Student: The target is a TfoX N-terminal domain-containing protein from Rathayibacter: MAGDSGIERRRALLEDLIEASLIDGVDIATMFGAPAIRFQGTIVCFLGHDEHLIVKLTRQEMLELVEAGAAEPVVMGRRTLKEWVSVPPLADDPASLRRWSGHVVRALALARERAAAPPV

The starting binder is a nanobody: QVQLQESGGGLVQPGGSLRLSCAASGFTISTATMSWVRQAPGEGREWVSSILSKSGIPYYADSVKGRFTIARDNVKNTLYLLMDSLKSDDTAVYYCARAKGVLEEDYYDYWGQGTQVTVSS

Backbone model:
């Protein structure tokens, strides 16, 4: 089990991110020792032990970010996840927090759009 | 009622130091991201530094990095800006502000009255 100081720090970072991003309708969950932002049961993003922000976006957005060198693909075992990106940890400049916030706002918008899809 | 009162400004020579204080009342300072913002005569507001609510991570504008330190004292409910190696370009009115969305540079819900810092030889 991950150390409590590590998970408590990462949880605090996600709370700051929610505040900075002016988002609502979310909660923070713990998934296998990683804190995550969740919207109506769906994980929007989470913080790995290395403090990379792992964010759910579209496949096209993932490919664009990786090509630009702004994020890395997420590899789990032998698979590269098609709709997830790994964003570098916060640096000592405010632009790093703005980049995280932009990704979370976008990821939440996608989650809301998918949840609001019209019934058949 | 939320109030923010700055103090500690004054006249100082280049290379000098000052400590600004911002006494908060009506809320607990550690529950909000807090910022210092300055405005030189005839110019717009310039963000100086912030300290995040939960993590306490500080951020600084490039123009002050390495010279200024933001800190808070939760017992005194007070925000500080420790300013070292002051330059004439640091001359401004310094405001303490409570942020709503640190990425919205113009989105502060409460401001202090400001304290004048003047750096001249």
């Amino acid at each position: 089990m991950a150390g409590d100081s590590g998970i408590e720090r990462r949880r605090a970072l996600l709370e700051d991110l929610i505040e900075a991003s002016l988002i609502d309708g979310v909660d923070i969950a713990t998934m296998f020792g990683a804190p995550a932002i969740r919207f109506q049961g769906t994980i929007v993003c989470f913080l790995g032990h290395d403090e990379h922000l792992i964010v759910k976006l579209t496949r096209q957005e993932m490919l664009e970010l990786v090509e630009a060198g702004a994020a890395e693909p997420v590899v789990m075992g032998r698979r590269t996840l098609k709709e997830w990106v790994s964003v570098p940890p916060l640096a000592d400049d405010p632009a790093s927090l703005r980049r995280w916030s932009g990704h979370v706002v976008r990821a939440l918008a996608l989650a809301r759009e998918r949840a609001a899809a019209p019934p058949v | 009622q939320v109030q923010l009162q700055e103090s500690g400004g004054g006249l100082v020579q280049p290379g000098g130091s000052l400590r600004l204080s911002c006494a908060a009342s009506g809320f607990t300072i550690s529950t909000a991201t807090m910022s210092w913002v300055r405005q030189a005569p005839g110019e717009g507001r310039e963000w100086v530094s912030s300290i995040l609510s939960k993590s306490g991570i500080p951020y600084y504008a490039d123009s002050v990095k390495g010279r200024f330190t933001i800190a808070r004292d939760n017992v005194k409910n007070t925000l500080y800006l420790l300013m070292d190696s002051l330059k004439s370009d640091d001359t401004a009115v310094y405001y303490c502000a409570r942020a709503k969305g640190v990425l919205e540079e113009d989105y502060y819900d409460y401001w202090g009255q400001g304290t004048q810092v003047t750096v001249s030889s």

Where do they meet?

Tutor: Around two helical stretches of the target: Ala12 to Leu22, with acidic Glu15, Asp16 and Glu19, and Leu90 to Ser101, with nonpolar Pro94 and Leu97 beside Arg98. The nanobody's CDR2 loop faces the acidic patch, while CDR3 covers target Ala20, Leu22 and Leu97. Numbering is sequential along each chain, with no antibody scheme. All structures and outcomes here are computed predictions, plausible but unmeasured.

Student: The first design changes binder Ser53 to Met, Lys54 to Arg and Pro58 to Lys. Ser53 grazes target Asp16 and Glu19, Lys54 lies against Ala12, Glu15 and Asp16, and Pro58 has no lasting contact. Does this mature affinity?

Tutor: Yes, predicted affinity improves, so this becomes the parent, the design that further mutations build on. Met53 rests on target Glu19, Arg54 forms a salt bridge with Glu15, and Lys58 finds no partner. No single mutation can take the credit.

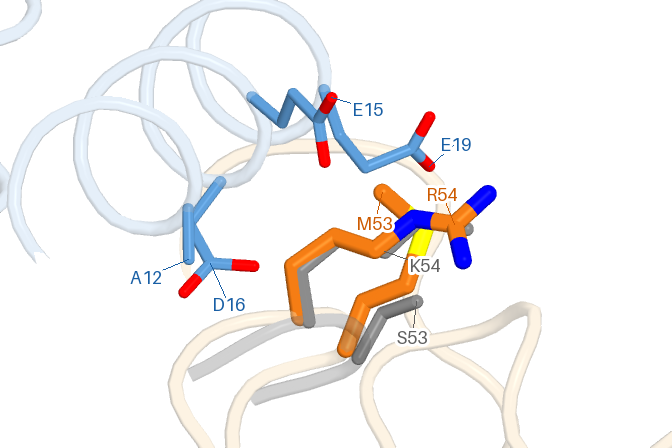
Lys54 to Arg and Ser53 to Met, old side chains gray and new orange, with target Ala12, Glu15, Asp16 and Glu19 in blue. Here and below, any dashes link polar atoms that lie close in one sampled model; only those that persist from model to model count as bonds in the text.

Student: Met53 meets target Glu19, Ser55 hydrogen-bonds to Asp16, and Leu103 covers Pro94 and Leu97. Do Met53 to Asn, Ser55 to Tyr and Leu103 to Tyr together push affinity up or down?

Tutor: Far down, in the prediction. No reliable binding arrangement emerges, so the cause stays open.

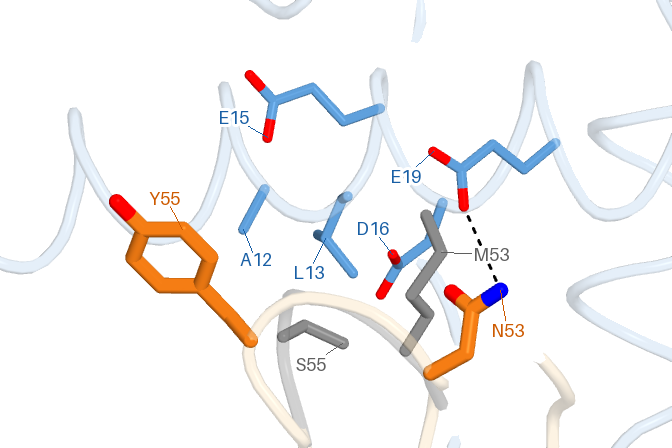
Ser55 to Tyr and Met53 to Asn near target Asp16 and Glu19.

Student: I need something at least as good as the parent. Does Leu52 to Tyr, where leucine touches target Asp16 and Leu97, clear that bar?

Tutor: No, it is predicted to fall far short. The binder cannot be placed confidently; perhaps the ring is too bulky there.

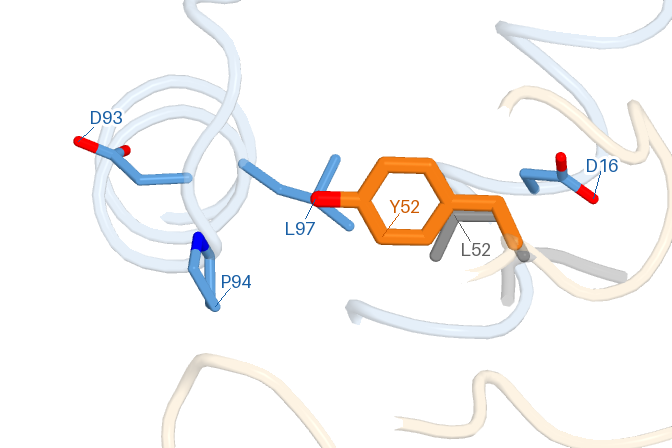
Leu52 to Tyr beside target Asp16 and Leu97.

Student: Would Met53 to Arg, next to target Glu19, tighten or loosen the grip?

Tutor: The expected grip is much looser, with no dependable complex to inspect. A nearby opposite charge is apparently not enough.

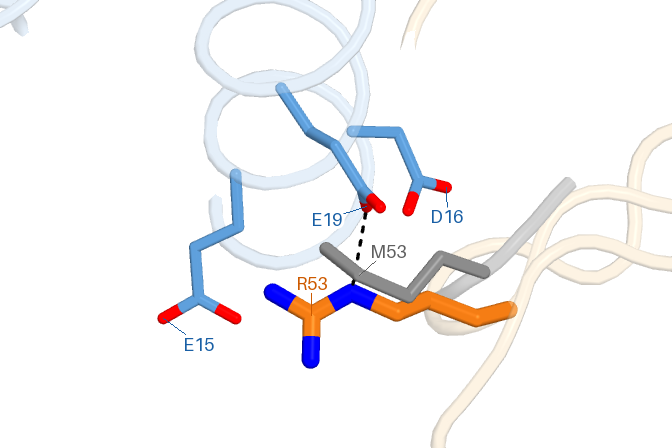
Met53 to Arg near target Glu15, Asp16 and Glu19.

Student: Binder Gly101 skims target Glu19, Ala20 and Leu22. Would Gly101 to Ser count as affinity-maturing?

Tutor: No, it greatly erodes predicted affinity. The serine hydrogen-bonds to the target's Ala20 backbone, but binder Trp47 leaves Pro94 and binder Glu104 loses its salt bridge to Arg98. Making room for a side chain may shift the binder.

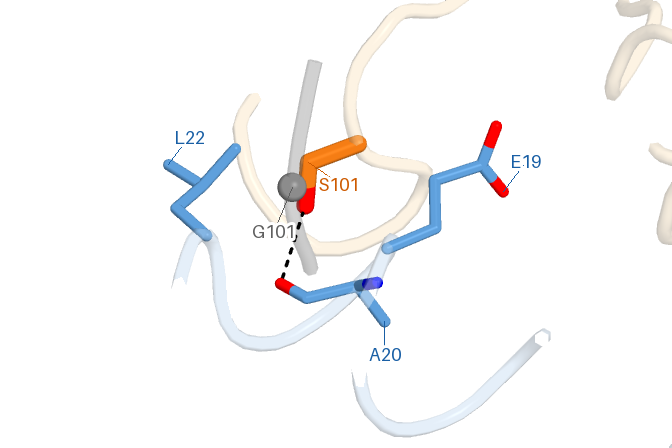
Gly101 to Ser beside target Glu19, Ala20 and Leu22.

Student: Arg54 touches target Ala12, pairs with Glu15 and makes a backbone hydrogen bond to Asp16. Which way does Arg54 to Lys move affinity?

Tutor: Up, as modelled, giving a new parent. Lysine keeps the same contacts, so they don't explain the gain.

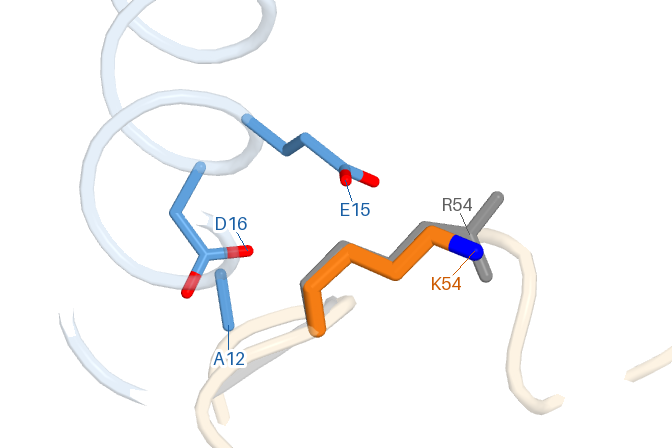
Arg54 to Lys with target Ala12, Glu15 and Asp16.

Student: Lys54 pairs with target Glu15, Ser55 meets Leu13 and Asp16, and Val102 holds Ala20. Does combining Lys54 to Asn, Ser55 to Arg and Val102 to Ile at least match the parent?

Tutor: No, the prediction puts it far below. Without a trustworthy structure or separate tests, the blame can't be assigned.

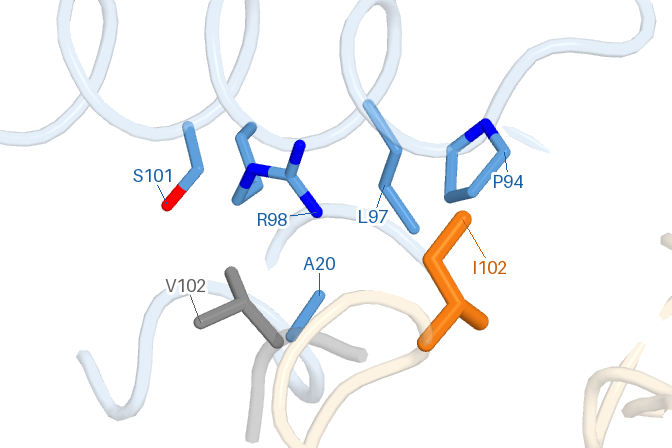
Val102 to Ile, overlaid on the parent's pose, near target Ala20, Leu97 and Arg98.

Student: In this parent, Gly101 still brushes target Glu19, Ala20 and Leu22. Would Gly101 to Ser tighten or loosen the grip here?

Tutor: Loosen it, by the prediction. Serine again bonds to target Ala20, while binder Val102 loses its backbone hydrogen bond to that residue. The new bond seems to come at its neighbour's expense.

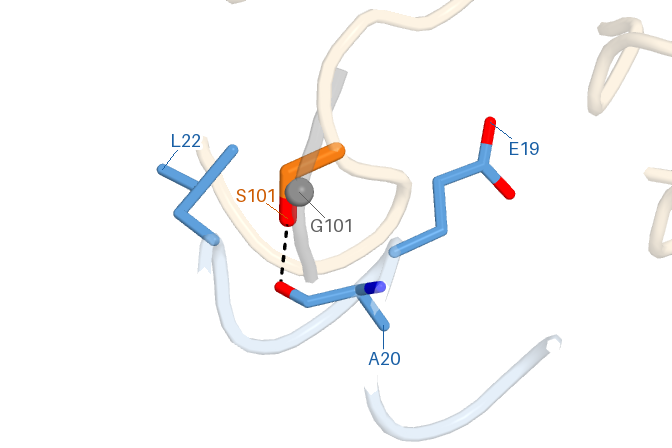
Gly101 to Ser against target Glu19, Ala20 and Leu22.

Student: Met53 contacts target Asp16 and Glu19, and Glu104 pairs with Arg98. Would Met53 to Ser with Glu104 to Ile mature affinity?

Tutor: Yes, computed affinity rises, and both carry forward. Ser53 keeps the backbone bond to target Asp16 and hydrogen-bonds to Glu19, while Ile104 covers Pro94 and Leu97. Binder Lys65 gains a salt bridge to Asp92, though Lys54 loses its own to Glu15. A hydroxyl plausibly suits the acid, and a hydrocarbon the nonpolar patch, but their contributions aren't separated.

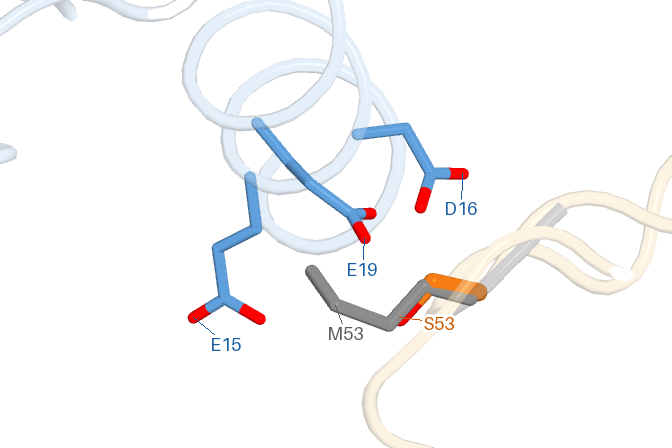
Met53 to Ser near target Glu15, Asp16 and Glu19.

Student: Leu103 now hardly reaches target Arg98. Does Leu103 to Val send affinity up or down?

Tutor: Neither, it seems from the prediction, so the parent stays. Valine is just as peripheral, which may explain the tolerance, although binder Ser53 loses its bond to Glu19.

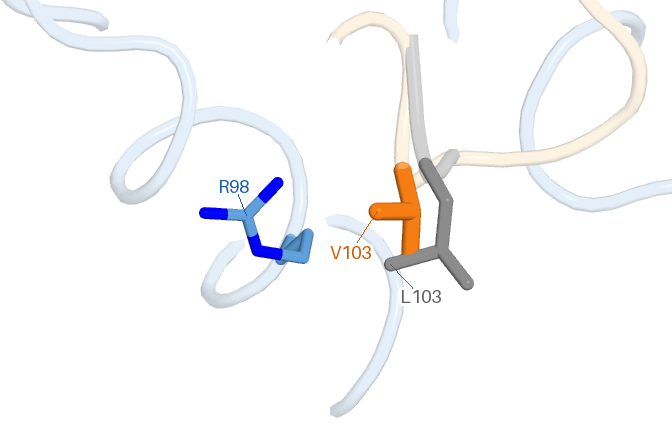
Leu103 to Val beside target Arg98.

Student: Gly101 skims target Ala20 and Leu22, Leu103 grazes Arg98, and Ile104 covers Pro94 and Leu97. Does a design with Gly101 to Ala, Leu103 to Asn and Ile104 to Val reach the parent's level?

Tutor: No, it is expected to fall far short. The alanine meets target Leu22 and the asparagine target Ser101, but Val104 loses hold, and binder Ser53 and Val102 lose hydrogen bonds. Crowding at 101 and shorter reach at 104 could both contribute.

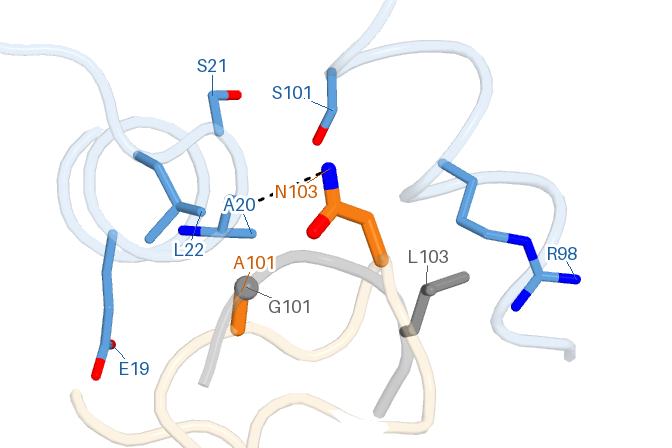
Leu103 to Asn and Gly101 to Ala near target Ala20, Leu22, Arg98 and Ser101.

Student: Lys54 lies along target Ala12 and Glu15, its backbone bonded to Asp16. Would Lys54 to Arg alone tighten or loosen the grip?

Tutor: The modelled grip loosens. Arginine gains a salt bridge to target Glu15, while binder Val102 slips off target Ser101. The reason is unclear, but lysine again comes out ahead.

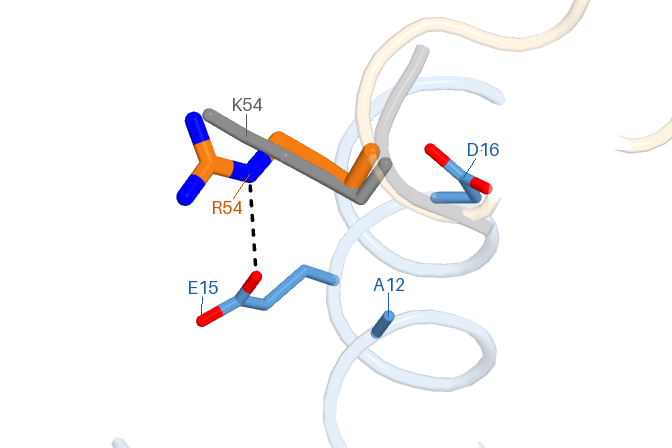
Lys54 to Arg with target Ala12, Glu15 and Asp16.

Student: Thr33 brushes target Glu19, Ser53 bonds to Asp16 and Glu19, and Lys54 touches Ala12 and Glu15. Are Thr33 to Arg, Ser53 to Asn and Lys54 to Trp jointly affinity-maturing?

Tutor: No, predicted affinity drops sharply. Arg33 reaches target Ala20, and Asn53 and Trp54 both bond to Glu19. But binder Ile57 leaves Leu13, Lys65 loses its bridge to Asp92, and Val102 no longer nestles against Ala20. The added bulk may displace the binder.

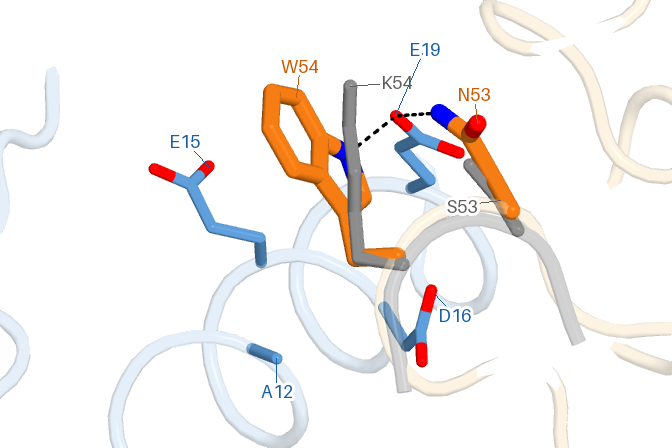
Lys54 to Trp and Ser53 to Asn near target Glu15, Asp16 and Glu19.

Student: Thr31 also grazes target Glu19. With Ser53 and Lys54 on that same acidic patch, do Thr31 to Phe, Ser53 to Arg and Lys54 to His raise or lower affinity?

Tutor: They are predicted to lower it greatly. Phe31 finds no steady partner, Arg53 pairs with target Glu19, and His54 bonds to Glu15 and Glu19. Binder Ser55, Lys65 and Val102 all lose contacts, suggesting that local gains disturb the wider fit.

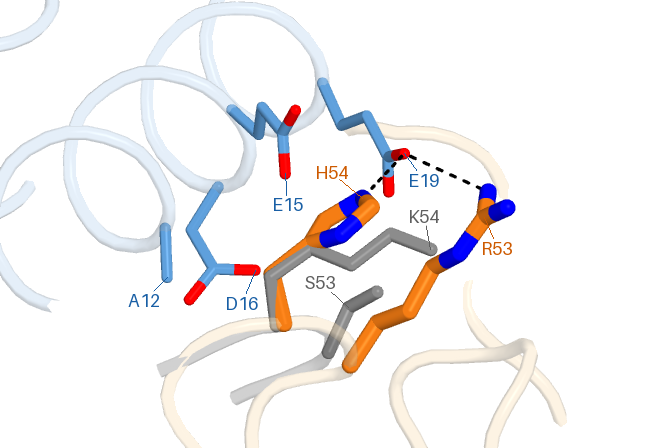
Lys54 to His and Ser53 to Arg near target Glu15, Asp16 and Glu19.

Student: Leu52 rests on target Asp16, and Leu103 skims Arg98. Is Leu52 to Phe with Leu103 to Val at least as good as the parent?

Tutor: No, it is computed to be far worse. Phe52 touches target Leu13, Asp16 and Leu97, but binder Ser53 loses its hydrogen bonds. Val103 only brushes Leu97 and is about neutral alone, so the ring is the likely problem, echoing tyrosine.

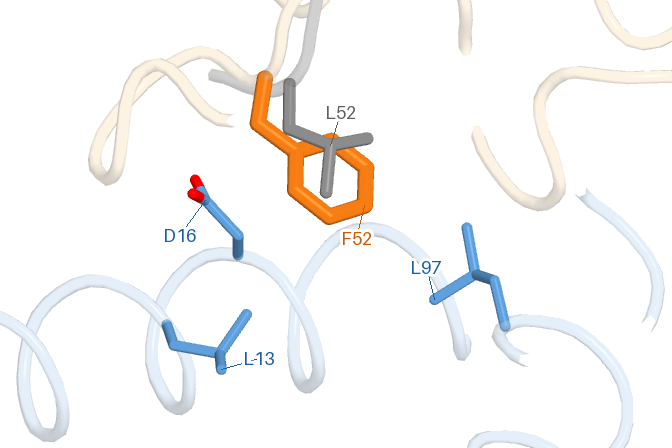
Leu52 to Phe among target Leu13, Asp16 and Leu97.

Student: Glu105 touches target Pro94 and pairs with Arg98, while Lys54 lies on Ala12 and Glu15. Would Lys54 to Arg plus Glu105 to Asp tighten or loosen the grip?

Tutor: Loosen it greatly, according to the prediction. Arg54 pairs with target Glu15, but Asp105 loses contact and binder Ile104 leaves Leu97. The drop exceeds that for arginine alone, suggesting aspartate is too short to reach Arg98.

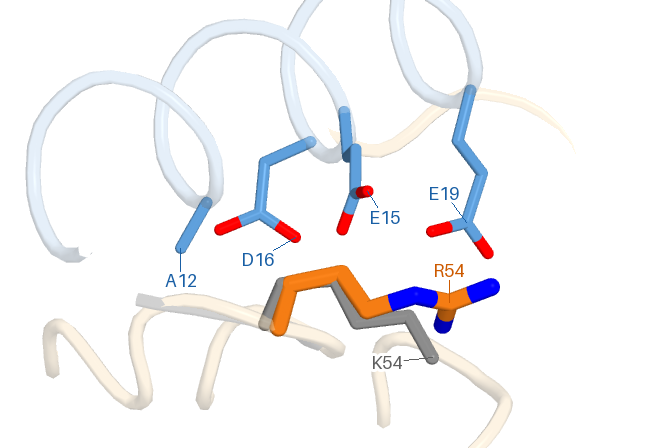
Lys54 to Arg beside target Ala12, Glu15, Asp16 and Glu19.

Student: Would Glu105 to Val, at that contact with target Pro94 and Arg98, mature affinity?

Tutor: No, it erodes predicted affinity. Val105 makes no stable contact, and binder Ile104 again leaves target Leu97. Glutamate's length and charge probably both matter.

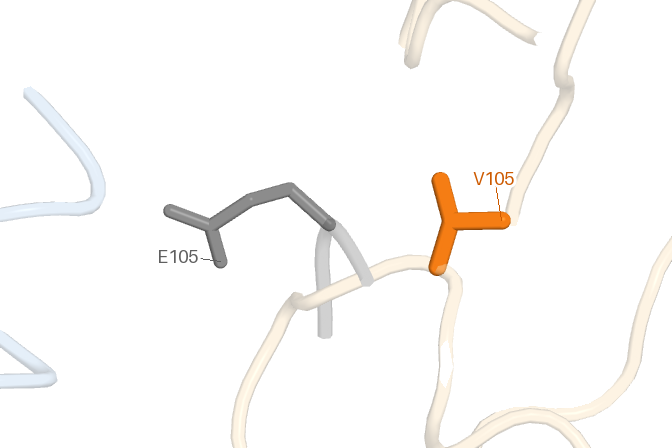
Glu105 to Val, with the parent overlaid on the new pose and no target residue close enough to draw.

Student: Which design is best overall?

Tutor: The parent that emerges from Met53 to Ser with Glu104 to Ile: QVQLQESGGGLVQPGGSLRLSCAASGFTISTATMSWVRQAPGEGREWVSSILSKSGIKYYADSVKGRFTIARDNVKNTLYLLMDSLKSDDTAVYYCARAKGVLIEDYYDYWGQGTQVTVSS

Its interface is confidently modelled, and it is predicted to bind far better than the start. With positions 53 and 54 back at their starting residues, it differs only by Pro58 to Lys and Glu104 to Ile. Of these, only Ile104 steadily touches the target, though neither is tested alone.

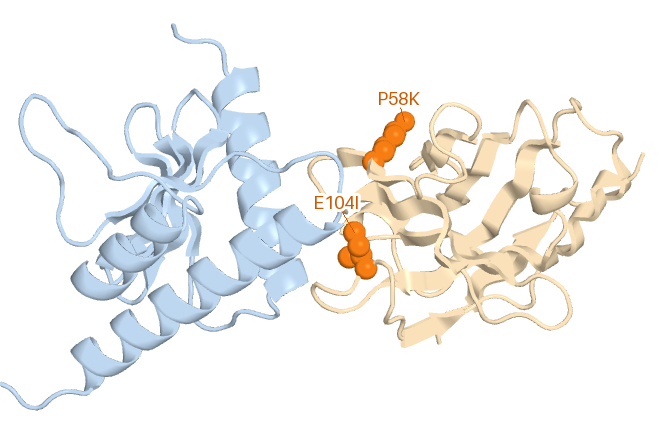
The final complex, target pale blue and binder pale orange, with side chains that differ from the start as orange spheres.

Student: So what does this target want from a binder?

Tutor: At the target's acidic helix, the predictions favor small hydrogen-bonding side chains: binder Ser53 for Glu19 and Ser55 for Asp16, with backbone bonds from positions 53 to 55 converging on Asp16. Alongside, they prefer Leu52, and lysine over arginine at 54.

In CDR3, they favor glycine at 101, Val102 against target Ala20, nonpolar Ile104 over Pro94 and Leu97, and the long, acidic Glu105 reaching Arg98. Position 103 accepts leucine or valine. Binder Trp47 and Tyr59 also cover target Pro94, and Lys65 pairs with Asp92.

They disfavor aromatic rings at 52, arginine at 53, a side chain at 101 and shorter residues at 105. An added contact is a poor trade when it unsettles the rest of the interface.